# Shaping a minibinder against a bacterial GST N-terminal domain-containing protein

Target sequence: MVQLLENDILTKEVLDWTGVHLFHFIGSSCSQKARVFMNVKGIEWESHPINLGNGENYSEYYLGINPRGLVPTLVLDGEVHIESNDILTLLDGRFPDNKLIPRGMENKMAELLHHEDDLHMDLRTITFRFTQPRGKEPRSKDTLENYRNRGTGTVRGEKDAHKDVELNFWETAASTGITDEAVRLSASKFKETLDGLADRLVQSKYLFGDDITILDVAWVIYVNRLVRCGYPLERLHPTINEWFWPLRNRPDFDQELQVSPEMQKAVDDHHAQQKKEGRTLVDVAEL

Starting binder sequence: MFKKEVIEELKKIAEEVRGESPEASKAIEELVKSVEKDGDDILKRMEKAYILATKLKPPHANRLRIALEFLIQVYYAAHGMYVFFLQ

In silico complex, binder last:
């Protein structure tokens, strides 16, 4: 549970807000997870888009709300909550209809969500490697300087190490790029993890039984992203593929994950160029 | 939604919210005009529409958000900026 203290927050106006407010970005995987979760729960919320593409997440306004500069951020009746899995867990408890964390399973779900969260940087590695145009810096030096110098730099009253982790990721990507070795390591982790999830689906309709849980919501987001990066889901994990598409195509999931035909064409053209050059995810990760 | 369908949806929303928020209705109409002319202020007008969407009642708030999210994808695809949606 990551609820910020008042002294972590410089943008004080949010402390006076009532109701459910989400700071999010359409293309952010963690934002998509939160939006899908709220759709499944039937939670109404007020949208506050943050454009990650132009560095709005590193503005003084936004870093004054979330010192990590990440999306999503939840403001619930003046309480500021960060970190997507903690946000989802909070919302499941505050909105008890249609529980997605089974009673008596709270610790087990937290453990499984921690394992999913441990793969977030691996998801980012694959995403940025296979969705970025070659030769473009993912974050400018000026953008990273703003990130370094703005906001309190504290979470729950303590100096926060996560900002340094974020800075290191972007600075490494700008200097050496995302290497084939990093991709192979990350893809190997996903292949192993998805093999394990497939074993669960032998025993039940969903990842934790015959009802959808928070685990299904979280993993549909990751699998959706991997598929868009060129991960060969059906070939490597046919059981995961059979579980994934019916959930992905539910209206409450699809609403937050759908892609315009124009954007789908752009993605398809990008993948075609990668294939022509022998540098697809399958090629690099030897899948 | 295709670009054409997004434009049609935005026009419908503008008509339906005119009584509730003449300001939101006008902002959507001006956005549509800019999109139809391939204007240079489309992102600025989308931002204004996003802000005004937060003040609309359900279901119009969510309909407008979804329509704007399709429109930004159309815009980004046309300008080679699609990678910003894959972060």
């Amino acid at each position: 549970m990551v609820q910020l203290l008042e002294n972590d927050i410089l943008t004080k106006e949010v402390l006076d807000w009532t109701g459910v407010h989400l700071f999010h970005f359409i293309g952010s995987s963690c934002s998509q997870k939160a939006r899908v979760f709220m759709n499944v729960k039937g939670i109404e919320w007020e949208s506050h888009p943050i454009n990650l593409g132009n560095g709005e997440n590193y503005s003084e306004y936004y870093l004054g709300i979330n010192p990590r500069g990440l999306v999503p951020t939840l403001v619930l009746d003046g309480e500021v909550h960060i970190e997507s899995n903690d946000i989802l867990t909070l919302l499941d408890g505050r909105f008890p209809d249609n529980k997605l964390i089974p009673r008596g399973m709270e610790n087990k779900m937290a453990e499984l969500l921690h394992h999913e969260d441990d793969l977030h940087m691996d998801l980012r590695t694959i995403t940025f490697r296979f969705t970025q145009p070659r030769g473009k810096e993912p974050r400018s030096k000026d953008t990273l300087e703003n990130y370094r110098n703005r906001g309190t730099g504290t979470v729950r009253g303590e100096k926060d190490a996560h900002k340094d982790v974020e800075l290191n990721f972007w600075e490494t990507a700008a200097s050496t790029g995302i290497t084939d070795e990093a991709v192979r390591l990350s893809a190997s982790k996903f292949k192993e993890t998805l093999d394990g999830l497939a074993d669960r689906l032998v025993q039940s309709k969903y990842l934790f039984g015959d009802d959808i849980t928070i685990l299904d919501v979280a993993w549909v987001i990751y699998v959706n992203r991997l598929v868009r990066c060129g991960y060969p889901l059906e070939r490597l994990h046919p059981t995961i593929n059979e579980w994934f598409w019916p959930l992905r195509n539910r209206p409450d999931f699809d609403q937050e994950l759908q892609v315009s035909p124009e954007m789908q064409k752009a993605v398809d053209d990008h993948h075609a160029q990668q294939k022509k050059e022998g540098r697809t995810l399958v090629d690099v990760a030897e899948l | 939604m295709f670009k054409k369908e997004v434009i049609e949806e935005l026009k419908k929303i503008a008509e339906e919210v005119r009584g509730e928020s003449p300001e939101a209705s006008k902002a959507i109409e001006e956005l549509v005009k800019s999109v139809e002319k391939d204007g240079d202020d489309i992102l600025k007008r989308m931002e204004k529409a996003y802000i005004l969407a937060t003040k609309l009642k359900p279901p119009h708030a969510n309909r407008l958000r979804i329509a704007l999210e399709f429109l930004i994808q159309v815009y980004y695809a046309a300008h080679g900026m699609y990678v910003f949606f894959l972060q």

The target is a bacterial GST N-terminal domain-containing protein, possibly one domain of it, and the binder has 87 residues. The site includes a target strand around Glu46 to Pro49, loops around Ile26 and Asn51, a stretch from Gln255 to His270, and a helix bearing Leu123, Arg124 and Thr127. The binder meets it mainly with helices 3 and 4 and its C-terminal tail.

Every structure and binding effect described here is predicted by computation, not measured. Each candidate mutates the binder and is compared with the working design, the best one so far.

## Helix 4 and the tail

Q: What does Gln73Leu do?

A: It scores far below the working design and is dropped. Gln73, in helix 4, lies against target Ile26, Val259, Ser260 and Met263 and hydrogen bonds to the Ser260 backbone. Leucine's branched side chain cannot make that bond and may fit poorly, but the candidate cannot be placed reliably, so the cause is uncertain.

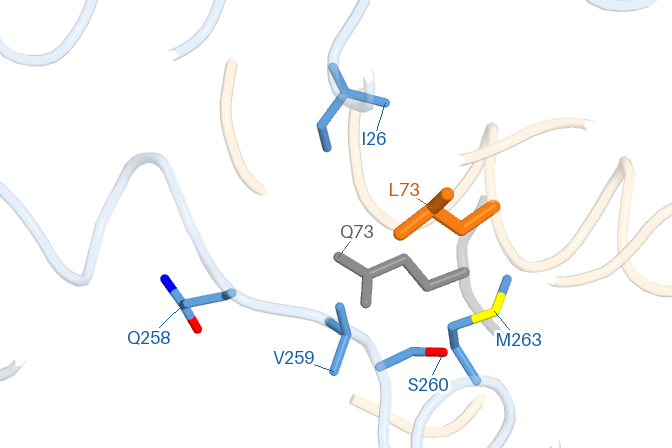
Gln73Leu beside target Ile26, Val259, Ser260 and Met263, with the old side chain gray, the new one orange and target residues blue. Each close-up shows one of several predicted models, with close polar atoms joined by dashes; some don't hold up in repeat predictions, and the text doesn't count them.

Q: How does Arg65Leu + Tyr82Glu fare?

A: The pair lands far below the working design and is discarded. Arg65, in helix 4, forms a salt bridge with target Glu256, while Tyr82, in the tail, touches target Met263, Ala266 and His270. Losing the bridge or putting charge on a largely nonpolar patch could each hurt, but there is no trustworthy new pose to inspect.

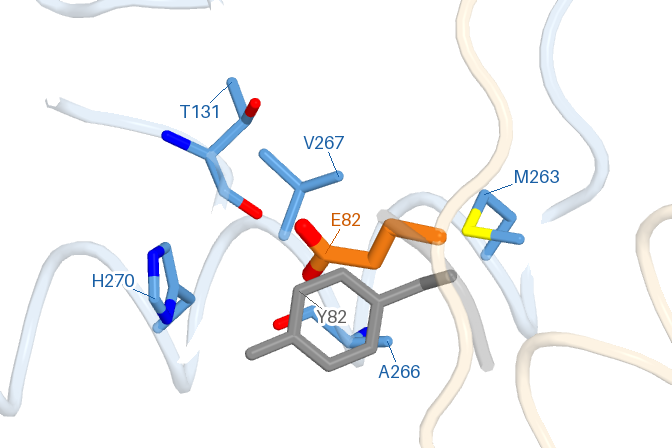
Tyr82Glu, laid onto the earlier design's pose, near target Met263, Ala266 and His270.

## The target strand and the Gln255 region

Q: What follows from Tyr50Glu + Asn62Lys?

A: This candidate scores above the working design and replaces it. Position 50, in helix 3, rests on target Pro49 either way. In helix 4, Asn62 only grazes target Gln255, whereas the longer lysine hydrogen bonds to it. Binder Phe85 also gains contact with target Gly27. The new bond plausibly helps, though neither mutation is tested alone.

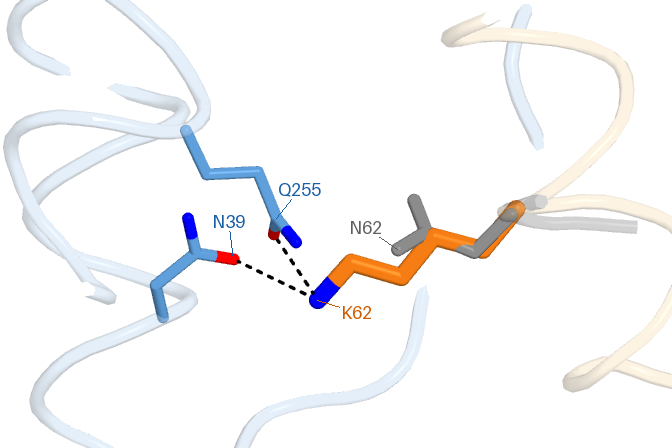
Asn62Lys with target Asn39 and Gln255.

Q: Where does Phe2Lys + Arg65Gln land?

A: It falls below the working design and is not kept. Position 2, in the opening loop, still touches target Pro261. Gln65 loses arginine's contacts with target Glu256 and Trp45, merely brushing Ser47, and binder Lys62 and Ile66 let go of target Gln255. These losses may outweigh the contacts gained elsewhere, although Lys2 could contribute.

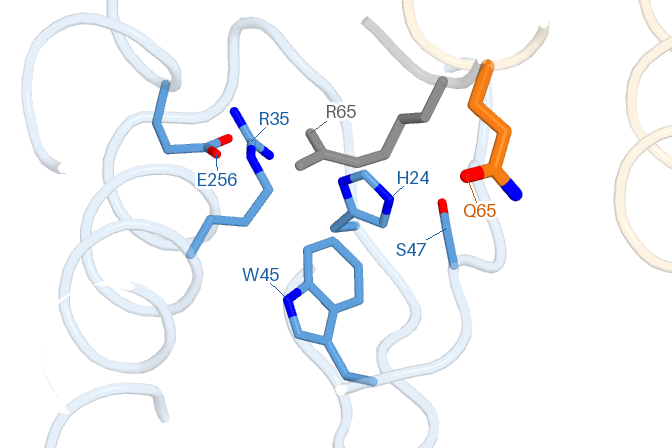
Arg65Gln among target Arg35, Trp45, Ser47 and Glu256.

Q: And Glu47Arg + Tyr82Leu?

A: Together they score above the working design, and both are carried forward. Glu47, in helix 3, sits near the like charge of target Glu56. Arginine turns that into a salt bridge and hydrogen bonds to the target Pro49 backbone. Leu82 gives up tyrosine's hydrogen bond to target His270 but nestles against that residue, Thr131 and Ala266. Charge matching, nonpolar fit or both may account for the gain.

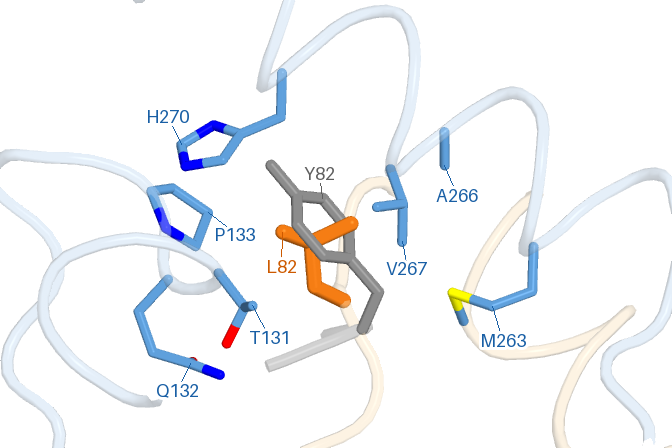
Tyr82Leu near target Thr131, Met263, Ala266 and His270.

Q: What is the effect of Glu69Lys + Phe84Val?

A: The result is below the working design, which stays. In helix 4, Lys69 removes a like-charge pairing with target Glu256 and bonds to the target Gln255 backbone. In the tail, Val84 trades phenylalanine's faint contacts for contact with target Met263 and a backbone hydrogen bond to target Arg225. However, binder Arg65 loses target Trp45 and Glu256, which may cost more than these gains repay.

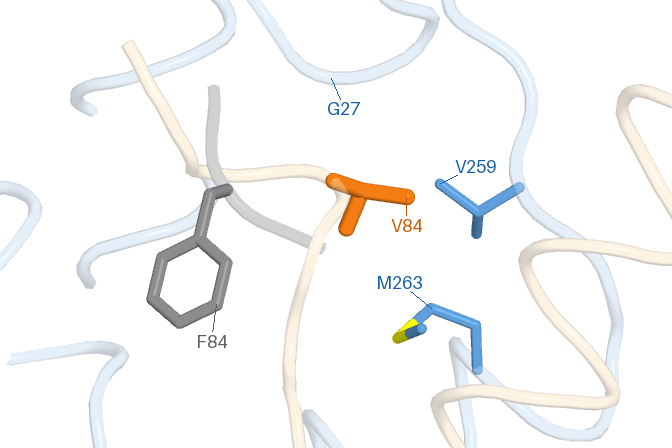
Phe84Val, with the old binder laid onto the new pose, near target Gly27, Val259 and Met263.

Q: How does Thr54Leu compare?

A: It scores above the working design and is adopted. Thr54, in helix 3, touches target Glu46, while leucine spans both Glu46 and His48. The larger nonpolar side chain probably covers the strand more fully. Binder Tyr76 also settles against target Asn51 and Gly53.

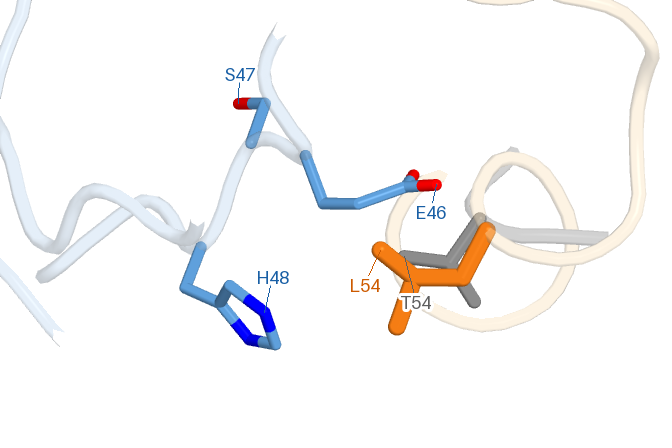
Thr54Leu beside target Glu46, Ser47 and His48.

## The tail tip and the helical face

Q: What happens with Phe85Thr + Leu86Ile?

A: The pair scores about level with the working design and is not retained. Thr85 loses the ring's contact with target Phe25 but keeps Gly27 and Leu52, and Ile86 stays on target Leu123, Arg124 and Thr127. The tail backbone adds hydrogen bonds to target Ser28, Ser29, Cys30 and Arg225, yet these bring no clear advantage.

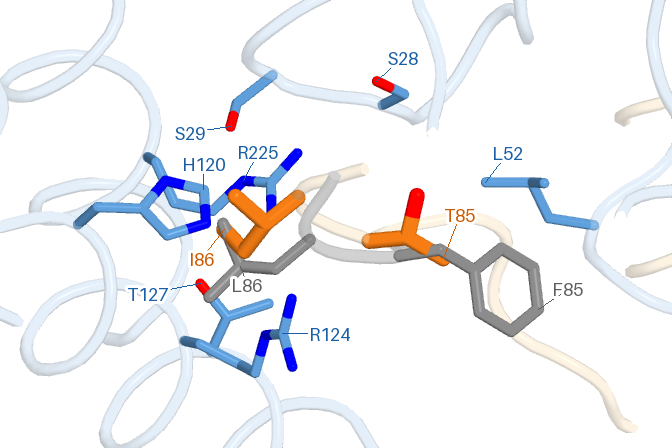
Phe85Thr + Leu86Ile with target Ser28, Ser29, Leu52, Arg124, Thr127 and Arg225.

Q: What about Glu69Leu + Gln73Ser?

A: This candidate drops far below the working design and is set aside. Leu69 keeps the contact with target Ile26 and sheds the charge near target Glu256. Ser73 still bonds to target Ser260 but no longer reaches Gln258 or Val259, and binder Tyr76 loses packing against target Asn51 and Gly53. Serine may be too short, though its effect cannot be separated from Leu69's.

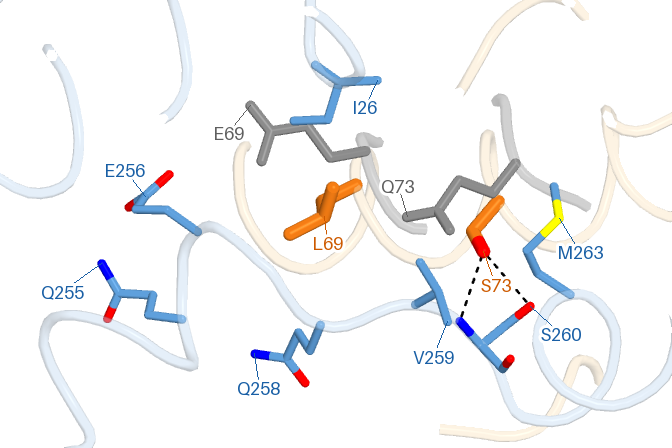
Glu69Leu + Gln73Ser near target Ile26, Glu256, Gln258, Val259 and Ser260.

Q: How does Leu54Asp + Pro58Ser turn out?

A: It scores below the working design, so neither mutation is kept. Asp54 replaces leucine's cover of target Glu46 and His48 with a negative charge beside Glu46. In helix 4, Ser58 hardly reaches target Glu44, where proline rests. Repulsion and lost packing are both plausible causes.

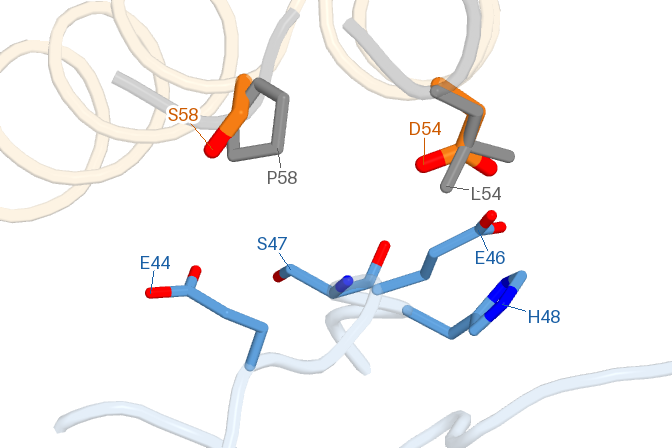
Leu54Asp + Pro58Ser with target Glu44, Glu46 and His48.

Q: What does Gln73Met + Leu86Thr give?

A: It roughly ties with the working design, which stays. Met73 lacks glutamine's bonds to the target backbone at Gln258 and Ser260 but lies along target Ile26, Val259, Ser260 and Met263. Thr86 keeps leucine's contacts and adds a hydrogen bond to target Arg124. Methionine's flexible packing may substitute for the lost bonds, or the two mutations may offset each other.

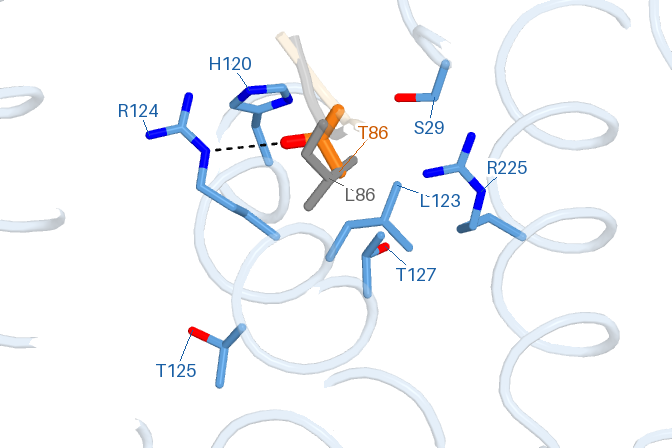
Leu86Thr beside target Leu123, Arg124 and Thr127.

## Along helix 4

Q: Where does Phe70Glu stand?

A: It comes in below the working design and is dropped. The ring leans on target Gln258 and Ser260, which glutamate scarcely touches, and binder Gln73 loses its bond to the target Gln258 backbone. A broad nonpolar surface seems to suit this loop better than a carboxylate.

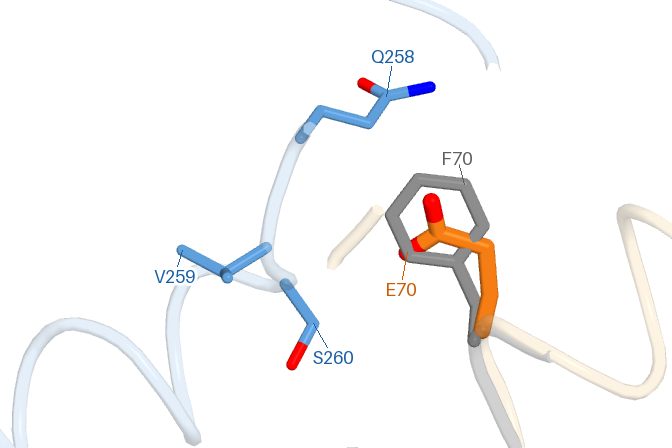
Phe70Glu with target Gln258, Val259 and Ser260.

Q: What comes of Arg65Asp?

A: It scores far below the working design and is rejected. Aspartate loses the salt bridge to target Glu256 and the contact with Trp45, only skimming Ser47. Binder Pro58 also leaves target Glu44, and binder Lys62 and Ile66 leave target Gln255. Arginine's reach and charge apparently outweigh any repulsion from nearby target Arg35.

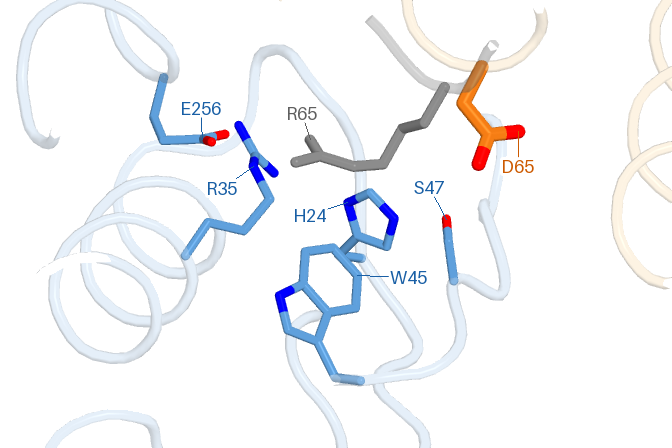
Arg65Asp among target Arg35, Trp45, Ser47 and Glu256.

Q: How does Tyr76Phe fare?

A: It is about even with the working design, so tyrosine stays. Removing the hydroxyl ends the hydrogen bond to target Asn51, while the ring keeps target Gly53 and picks up Phe25. The bond seems dispensable when an aromatic ring remains.

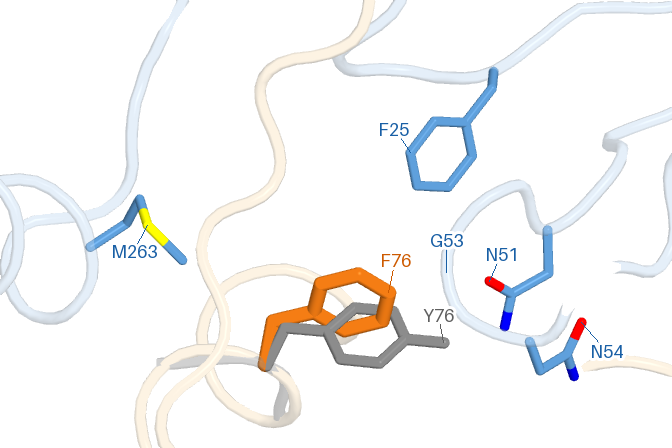
Tyr76Phe near target Phe25, Asn51 and Gly53.

## The whole interface

The best design carries Glu47Arg + Tyr50Glu + Thr54Leu + Asn62Lys + Tyr82Leu. It scores far above the start, and its interface is predicted with confidence.

Final binder sequence: MFKKEVIEELKKIAEEVRGESPEASKAIEELVKSVEKDGDDILKRMRKAEILALKLKPPHAKRLRIALEFLIQVYYAAHGMLVFFLQ

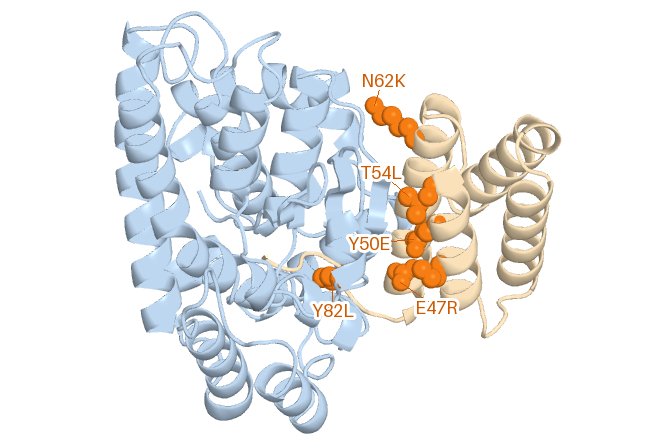
The final complex, with the target pale blue, the binder pale orange and side chains that differ from the start as orange spheres.

Along the target strand, the predictions favor nonpolar leucine at binder position 54. They also favor designs with Arg47 facing target Glu56, Lys62 reaching target Gln255 and Leu82 near target Ala266 and His270, though each arrives with another mutation.

On helix 4, they favor keeping the long, positive Arg65 and the aromatic Phe70. Position 73 appears to need a long, unbranched side chain such as glutamine or methionine. Position 76 accepts either ring tried, and tail positions 85 and 86 tolerate some variation.

The predictions argue against acidic residues at binder positions 65 and 70 and against leucine at 73. On the less direct evidence of paired mutations, they also discourage acids at 54 and 82, serine at 73, and replacing Glu69 with lysine or leucine.